Substitutions in a nanobody designed against a bacterial DUF2188 domain-containing protein

Target sequence: MPWNKNDYPDAMKNLNKEVKEKAIEIANSLVEDGYEEGRAIPIAIDEAEKIGNTKNDEIYQLINQNDQWAIKKEGAERASKTFETKEEALKYGDELLAKKQIQLKVYKKDGALERTKKYSEK

Starting nanobody, numbered sequentially: EVQLVESGGGLVQAGGFLRLSCELRGSTIDDDAMAWFRQAPGKEREFVAGMRLRPHYGEFVKGRFTISRDNAKSTVYLQMSSLKPEDTAIYFCARSVHYLDPRVEENYDYWGRGTQVTVSS

Predicted structure:
Amino acid sequence: MPWNKNDYPDAMKNLNKEVKEKAIEIANSLVEDGYEEGRAIPIAIDEAEKIGNTKNDEIYQLINQNDQWAIKKEGAERASKTFETKEEALKYGDELLAKKQIQLKVYKKDGALERTKKYSEK
Amino acid sequence: EVQLVESGGGLVQAGGFLRLSCELRGSTIDDDAMAWFRQAPGKEREFVAGMRLRPHYGEFVKGRFTISRDNAKSTVYLQMSSLKPEDTAIYFCARSVHYLDPRVEENYDYWGRGTQVTVSS
Repeated sequence: MPWNKNDYPDAMKNLNKEVKEKAIEIANSLVEDGYEEGRAIPIAIDEAEKIGNTKNDEIYQLINQNDQWAIKKEGAERASKTFETKEEALKYGDELLAKKQIQLKVYKKDGALERTKKYSEK
Repeated sequence: EVQLVESGGGLVQAGGFLRLSCELRGSTIDDDAMAWFRQAPGKEREFVAGMRLRPHYGEFVKGRFTISRDNAKSTVYLQMSSLKPEDTAIYFCARSVHYLDPRVEENYDYWGRGTQVTVSS
């Protein structure tokens, strides 16, 4: 990993903390994926800013199906992952919400919407 | 609705070969990361292979599998060789629409239903 919060590209210096940390993560991943640094840095900045500009645009559902709890992206045919308990699914869903800055619609076992969780900077 | 449709699974003898295919429908692959994960009975789903630009492989692969993609056909492949009974699992295709680490399961947004691979001794 070539970069971290204490040693990052100059092009990232004026980014706010949240965007900068995301850009560093993405840039490191792109370099490891074979991108040259000069390509990885601008892509990472653009992607990190895009995530911040599209907060809460993507929606994931936490639903009960076949006596299991599933996390599914709206518009997808299949669940991303299934769990034995709602608590496990919520933990995974909360991680997605923080990482991808999305909405999580939480449903009750009977299929009624319980609540919608949205990404917010705390 | 975006779909991932896996095919090419089946029963094969140890030491054998299989080629899995995954077709993306309802969208185009573009720069997306595409991956294969597998889940054996009673085990957690684990990373097999993934790529956006450069392929990445799980440590257990040890050169036996090759991931490739054909964006014009909206298809990703897993060429499996030197198959072992421990490779027996359901193999899932996955797609991420974000520039995130292609080895991380949570980064994948779309998943297929899986295709069964069974390797007999």

All structures and binding outcomes described here were computed, not measured.

Trial 1. Threonine in place of Leu100, with methionine in place of Tyr110, sharply reduced predicted binding. In the starting design, these CDR3 residues had packed against target Ile26 and against target Lys73 and Ala76, respectively. The variant could not be placed reliably, so the cause remained unresolved.

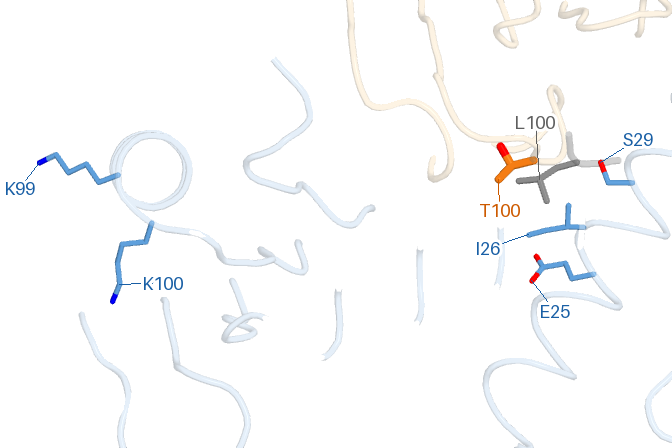
Threonine in place of Leu100 near target Ile26 and Ser29, with the old side chain gray, the new one orange and target residues blue. Only one of the repeated predictions is pictured each time, with dashes for its possible hydrogen bonds; the description keeps to bonds found in a majority of the models.

Trial 2. In the computational screen, tyrosine in place of Leu53 (CDR2) and aspartate in place of Asn107 (CDR3) were predicted to weaken binding greatly. Leu53 had rested against target Asp33, Gly34 and Tyr35, while Asn107 had hydrogen-bonded to target Lys99 and Lys100. No dependable complex emerged to explain the loss.

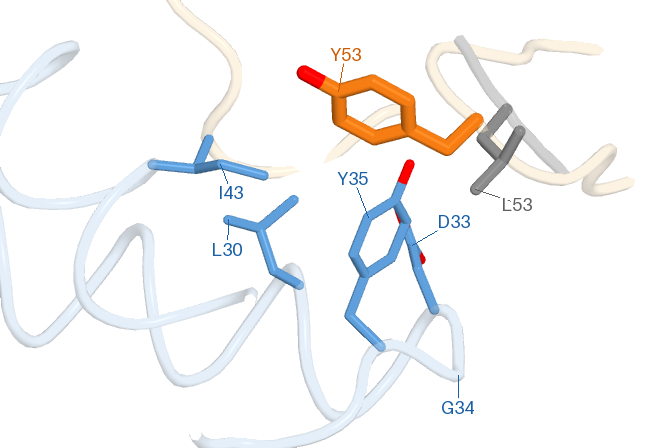
Tyrosine in place of Leu53, with target Asp33, Gly34 and Tyr35.

Trial 3. Introduced together, lysine in place of Tyr99 and aspartate in place of Leu100 were roughly neutral for predicted binding. The new lysine kept the tyrosine's contacts with target Ile43 and Glu47 but not Leu30, and the aspartate only grazed target Ile26. A new salt bridge from binder Asp109 to target Lys73 may have offset the reduced packing. The starting design remained the incumbent.

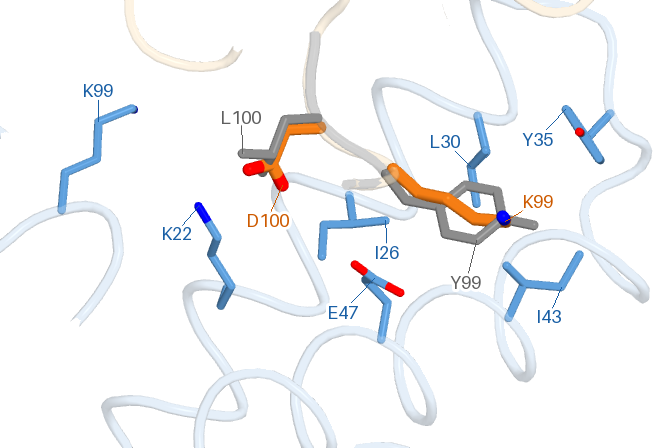
Lysine in place of Tyr99 and aspartate in place of Leu100, with target Ile26, Ile43 and Glu47.

Trial 4. Asparagine in place of Ser96 and tryptophan in place of Tyr99 boosted predicted binding. Binder position 96 made no lasting target contact in either form. The tryptophan retained packing against target Leu30, Ile43 and Glu47, reached Tyr35, and added a backbone hydrogen bond to Glu47. Its larger ring plausibly covered this mostly nonpolar patch better, although it was not tested alone. Both substitutions were carried forward.

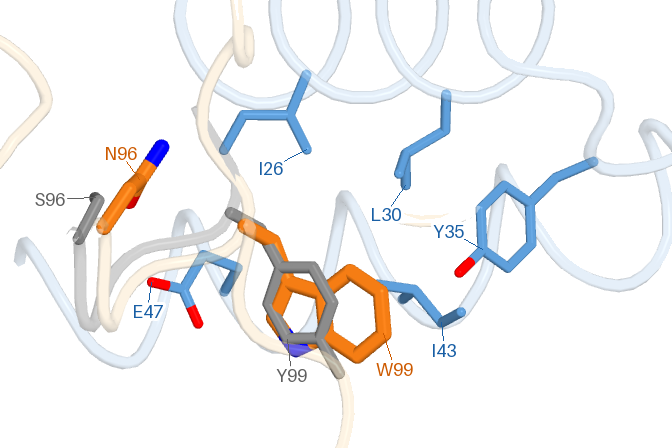
Tryptophan in place of Tyr99 and asparagine in place of Ser96, with target Leu30, Tyr35, Ile43 and Glu47.

Trial 5. Isoleucine in place of Leu53 and arginine in place of Asp109 (CDR3) were predicted to weaken binding severely. Asp109 had formed salt bridges with target Lys73 and Lys100 and a hydrogen bond with Tyr60. Arginine lost these and merely brushed target Lys122 in a shifted pose, consistent with repulsion by the lysines. Isoleucine retained only the contact with target Tyr35.

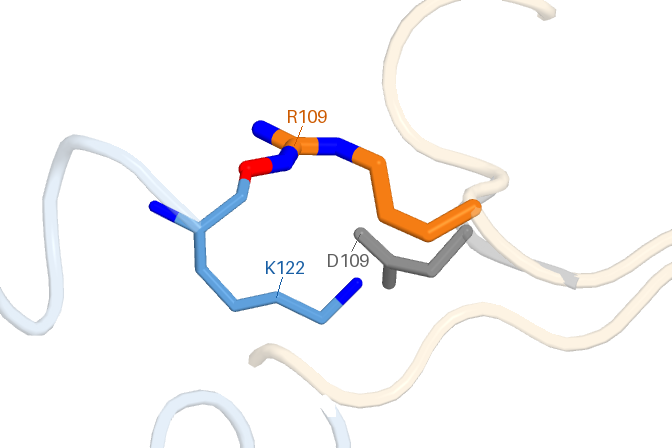
Arginine in place of Asp109 near target Lys122, with the old binder superposed on the new pose.

Trial 6. Aspartate in place of Arg103 (CDR3), combined with glutamate in place of Asp109, was a major setback for predicted binding. No reliable pose was found. Arg103 had paired with target Glu32, which an aspartate might repel. Glutamate preserved the charge at binder position 109, but its extra length may have suited the target lysines poorly.

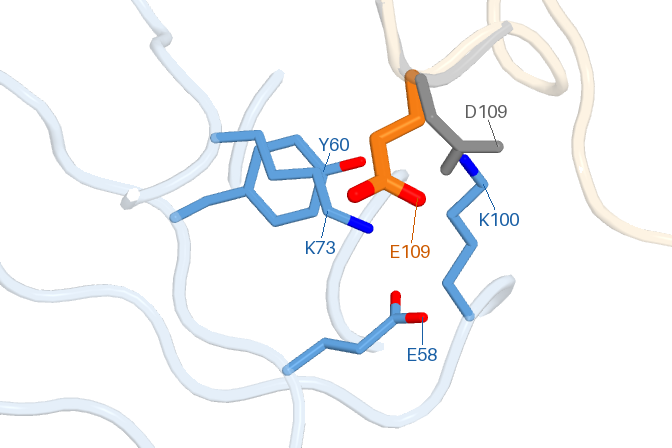
Glutamate in place of Asp109, overlaid on the earlier pose with target Tyr60, Lys73 and Lys100.

Trial 7. Tyrosine in place of Leu100 and glutamine in place of Glu106 (CDR3) left predicted binding essentially as it was. The tyrosine extended beyond target Ile26 to Lys22, Glu47 and Lys100. Glutamine kept the packing against target Tyr92, added Leu96 and Lys99, and replaced an unfavorable charge pairing with Glu95 by a hydrogen bond. These added contacts brought no evident gain, and the incumbent was retained.

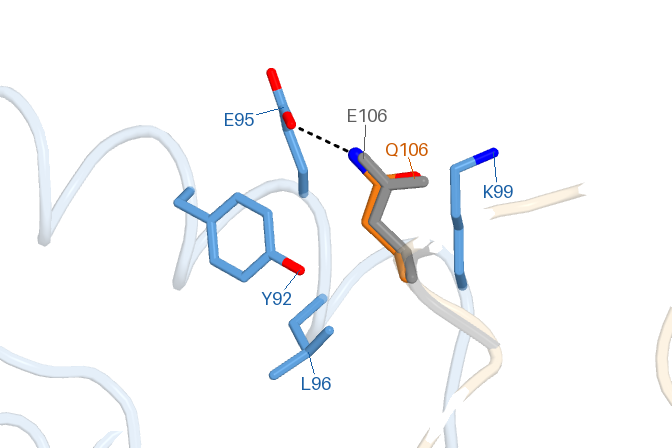
Glutamine in place of Glu106, with target Tyr92, Glu95, Leu96 and Lys99.

Trial 8. In the screen, histidine in place of Pro102 (CDR3) and phenylalanine in place of Tyr110 were predicted to weaken binding. Phenylalanine preserved the packing against target Lys73 and Ala76. Whereas proline had only skimmed target Ser29, histidine hydrogen-bonded to target Asp33, and binder Leu53, Arg54 and His56 lost hydrogen bonds to that residue. Competition for Asp33 may have outweighed the contacts gained elsewhere, though the missing tyrosine hydroxyl could also have mattered.

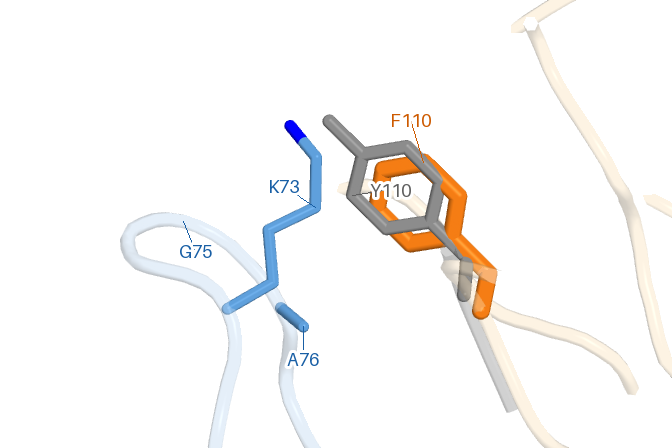
Phenylalanine in place of Tyr110, with target Lys73, Gly75 and Ala76.

Trial 9. Introduced into the incumbent, phenylalanine in place of Trp99 and alanine in place of Glu106 were a large setback for predicted binding. The smaller ring still met target Leu30, Ile43 and Glu47, but lost Tyr35 and the backbone hydrogen bond to Glu47. Alanine no longer reached target Tyr92. Reduced packing at either site could have been responsible.

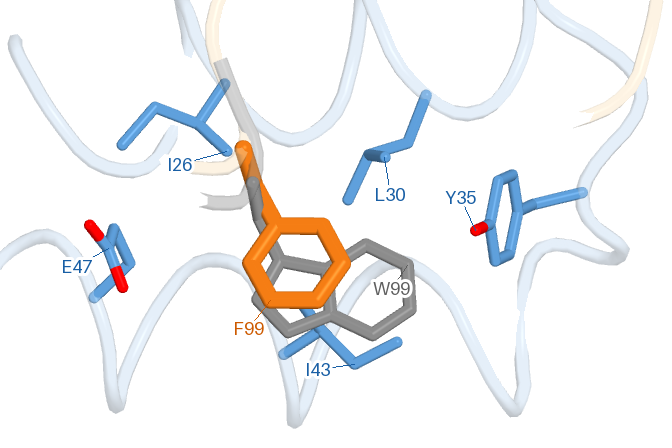
Phenylalanine in place of Trp99, with target Leu30, Tyr35, Ile43 and Glu47.

Trial 10. Asparagine in place of Trp99 and threonine in place of Tyr110 greatly reduced predicted binding, and no credible complex was obtained. These small polar side chains presumably could not replace the rings that had covered the target's Leu30 and Ile43 patch and its Lys73 and Ala76 surface.

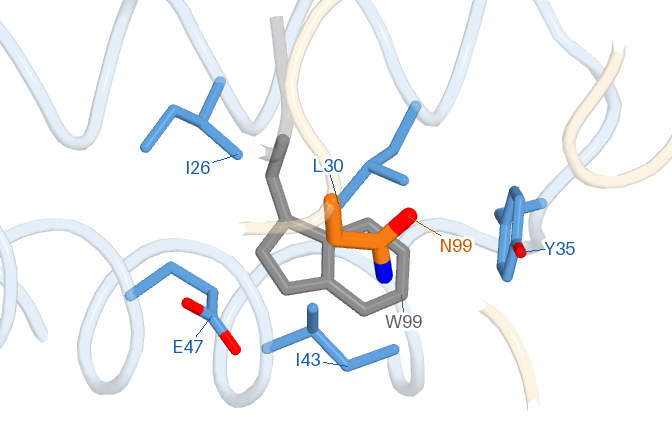
Asparagine in place of Trp99, with target Leu30, Tyr35 and Ile43.

Trial 11. Phenylalanine in place of Leu53 and threonine in place of Asp109 were predicted to weaken binding drastically, leaving the pose uncertain. Threonine could not form salt bridges with target Lys73 and Lys100, which offered one explanation. The effect of a phenyl ring beside target Gly34 and Tyr35 could not be separated from this.

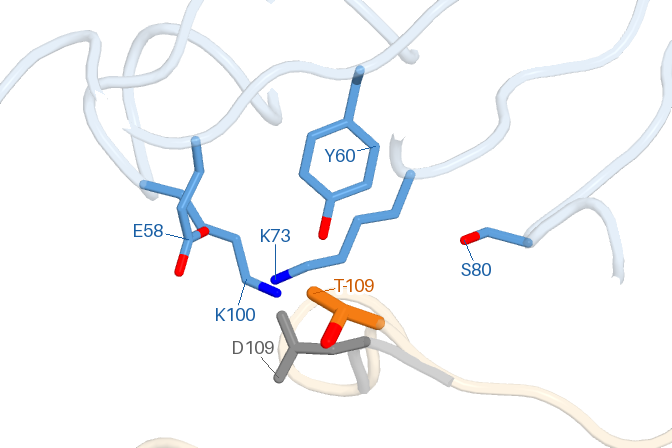
Threonine in place of Asp109, overlaid on the earlier pose with target Tyr60, Lys73 and Lys100.

Trial 12. Arginine in place of Pro102, together with phenylalanine in place of Asp109, was a severe setback for predicted binding. Again the complex was poorly defined. Phenylalanine put a bulky, uncharged ring where a carboxylate had engaged the target lysines, and removing the proline may have loosened CDR3.

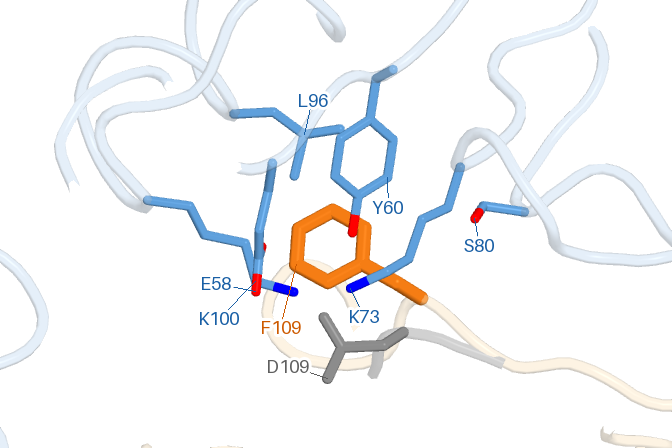
Phenylalanine in place of Asp109, overlaid on the earlier pose with target Tyr60, Lys73 and Lys100.

Trial 13. Arginine in place of Leu53 and threonine in place of His98 (CDR3) raised predicted binding. Arginine kept the backbone hydrogen bond to target Asp33 and the packing against Tyr35, and added a hydrogen bond to the Gly34 backbone, despite lying near the like-charged target Arg39. Threonine gave up the histidine's hydrogen bonds to target Glu47 and Glu58, suggesting that they were dispensable. Binder Asp109 also gained packing against target Tyr60. Neither substitution could be credited alone, and the variant became the incumbent.

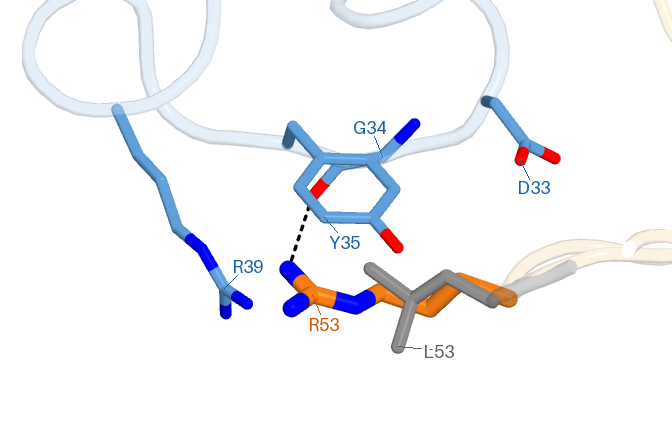
Arginine in place of Leu53, with target Asp33, Gly34, Tyr35 and Arg39.

Trial 14. In the screen, glycine in place of Asp30 (CDR1) and histidine in place of Arg53 were predicted to strengthen binding. Binder position 30 had no persistent target contact before or after. Histidine lost the hydrogen bond to target Gly34 but packed against Asp33, Gly34 and Tyr35, without placing a like charge beside Arg39. Binder Tyr110 gained a hydrogen bond to target Lys73. Relief of repulsion was a plausible cause, although an indirect effect of the glycine was not excluded. Both substitutions were kept.

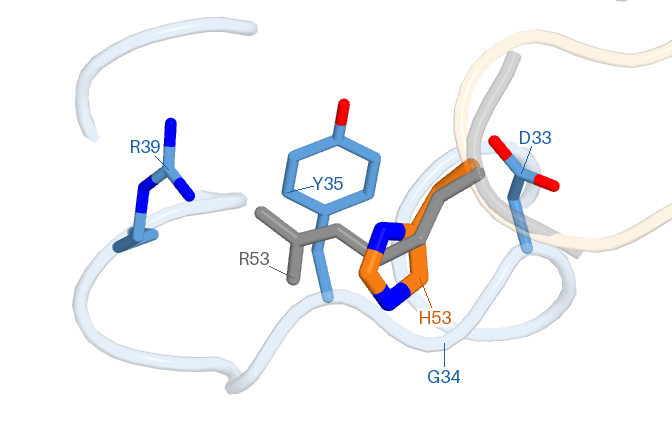
Histidine in place of Arg53, with target Asp33, Gly34, Tyr35 and Arg39.

Trial 15. Introduced together, threonine in place of Arg54 (CDR2) and glutamine in place of Asp109 were a large setback for predicted binding. The pose shifted. Threonine still engaged target Asp33 but lost the arginine's hydrogen bond to the Glu32 backbone. The neutral glutamine made no stable target contact, suggesting that an amide could not stand in for the carboxylate at target Lys73 and Lys100.

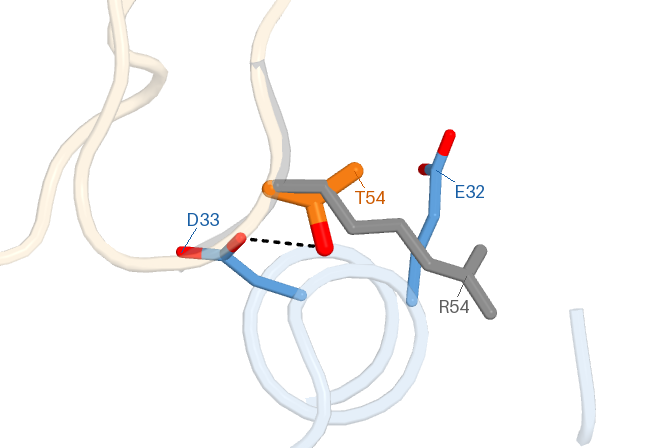
Threonine in place of Arg54 near target Glu32 and Asp33, with the old binder superposed on the new pose.

The best design was that of trial 14, carrying Gly30, His53, Asn96, Thr98 and Trp99. It was predicted to bind far better than the starting nanobody, with moderate confidence in the modelled interface.

Final sequence: EVQLVESGGGLVQAGGFLRLSCELRGSTIGDDAMAWFRQAPGKEREFVAGMRHRPHYGEFVKGRFTISRDNAKSTVYLQMSSLKPEDTAIYFCARNVTWLDPRVEENYDYWGRGTQVTVSS

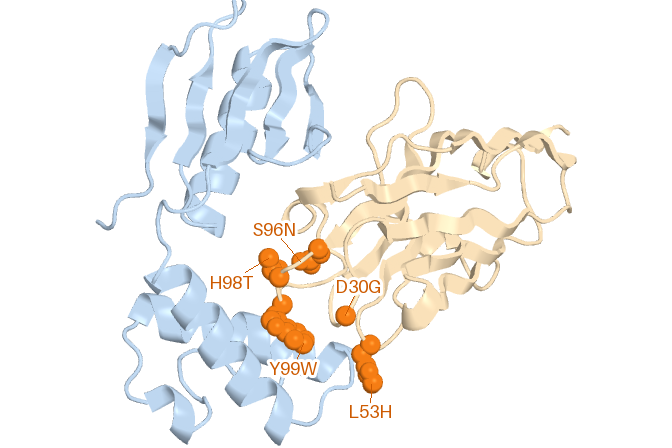
The final complex, with the target pale blue, the binder pale orange and the substituted side chains as orange spheres.

Against this target, the predictions favored a large aromatic side chain, tryptophan, at binder position 99, over target Leu30, Tyr35, Ile43 and Glu47. They favored a short acidic one, aspartate, at binder position 109, against target Tyr60, Lys73 and Lys100. Around target Glu32 to Tyr35, they favored a compact polar ring, histidine, at binder position 53, supported by hydrogen bonds from Arg54 and His56 and a salt bridge from Arg103. The favored designs also kept Tyr110 against target Lys73 and Ala76, and a side chain at binder position 106 long enough to reach target Tyr92. Binder position 100 appeared more permissive, accommodating aspartate or tyrosine.

The predictions argued most consistently against replacing binder Asp109, and also against replacing Tyr110 or Pro102, or reducing Trp99 to phenylalanine or asparagine. Because every trial paired two substitutions, these preferences for individual positions remain inferences.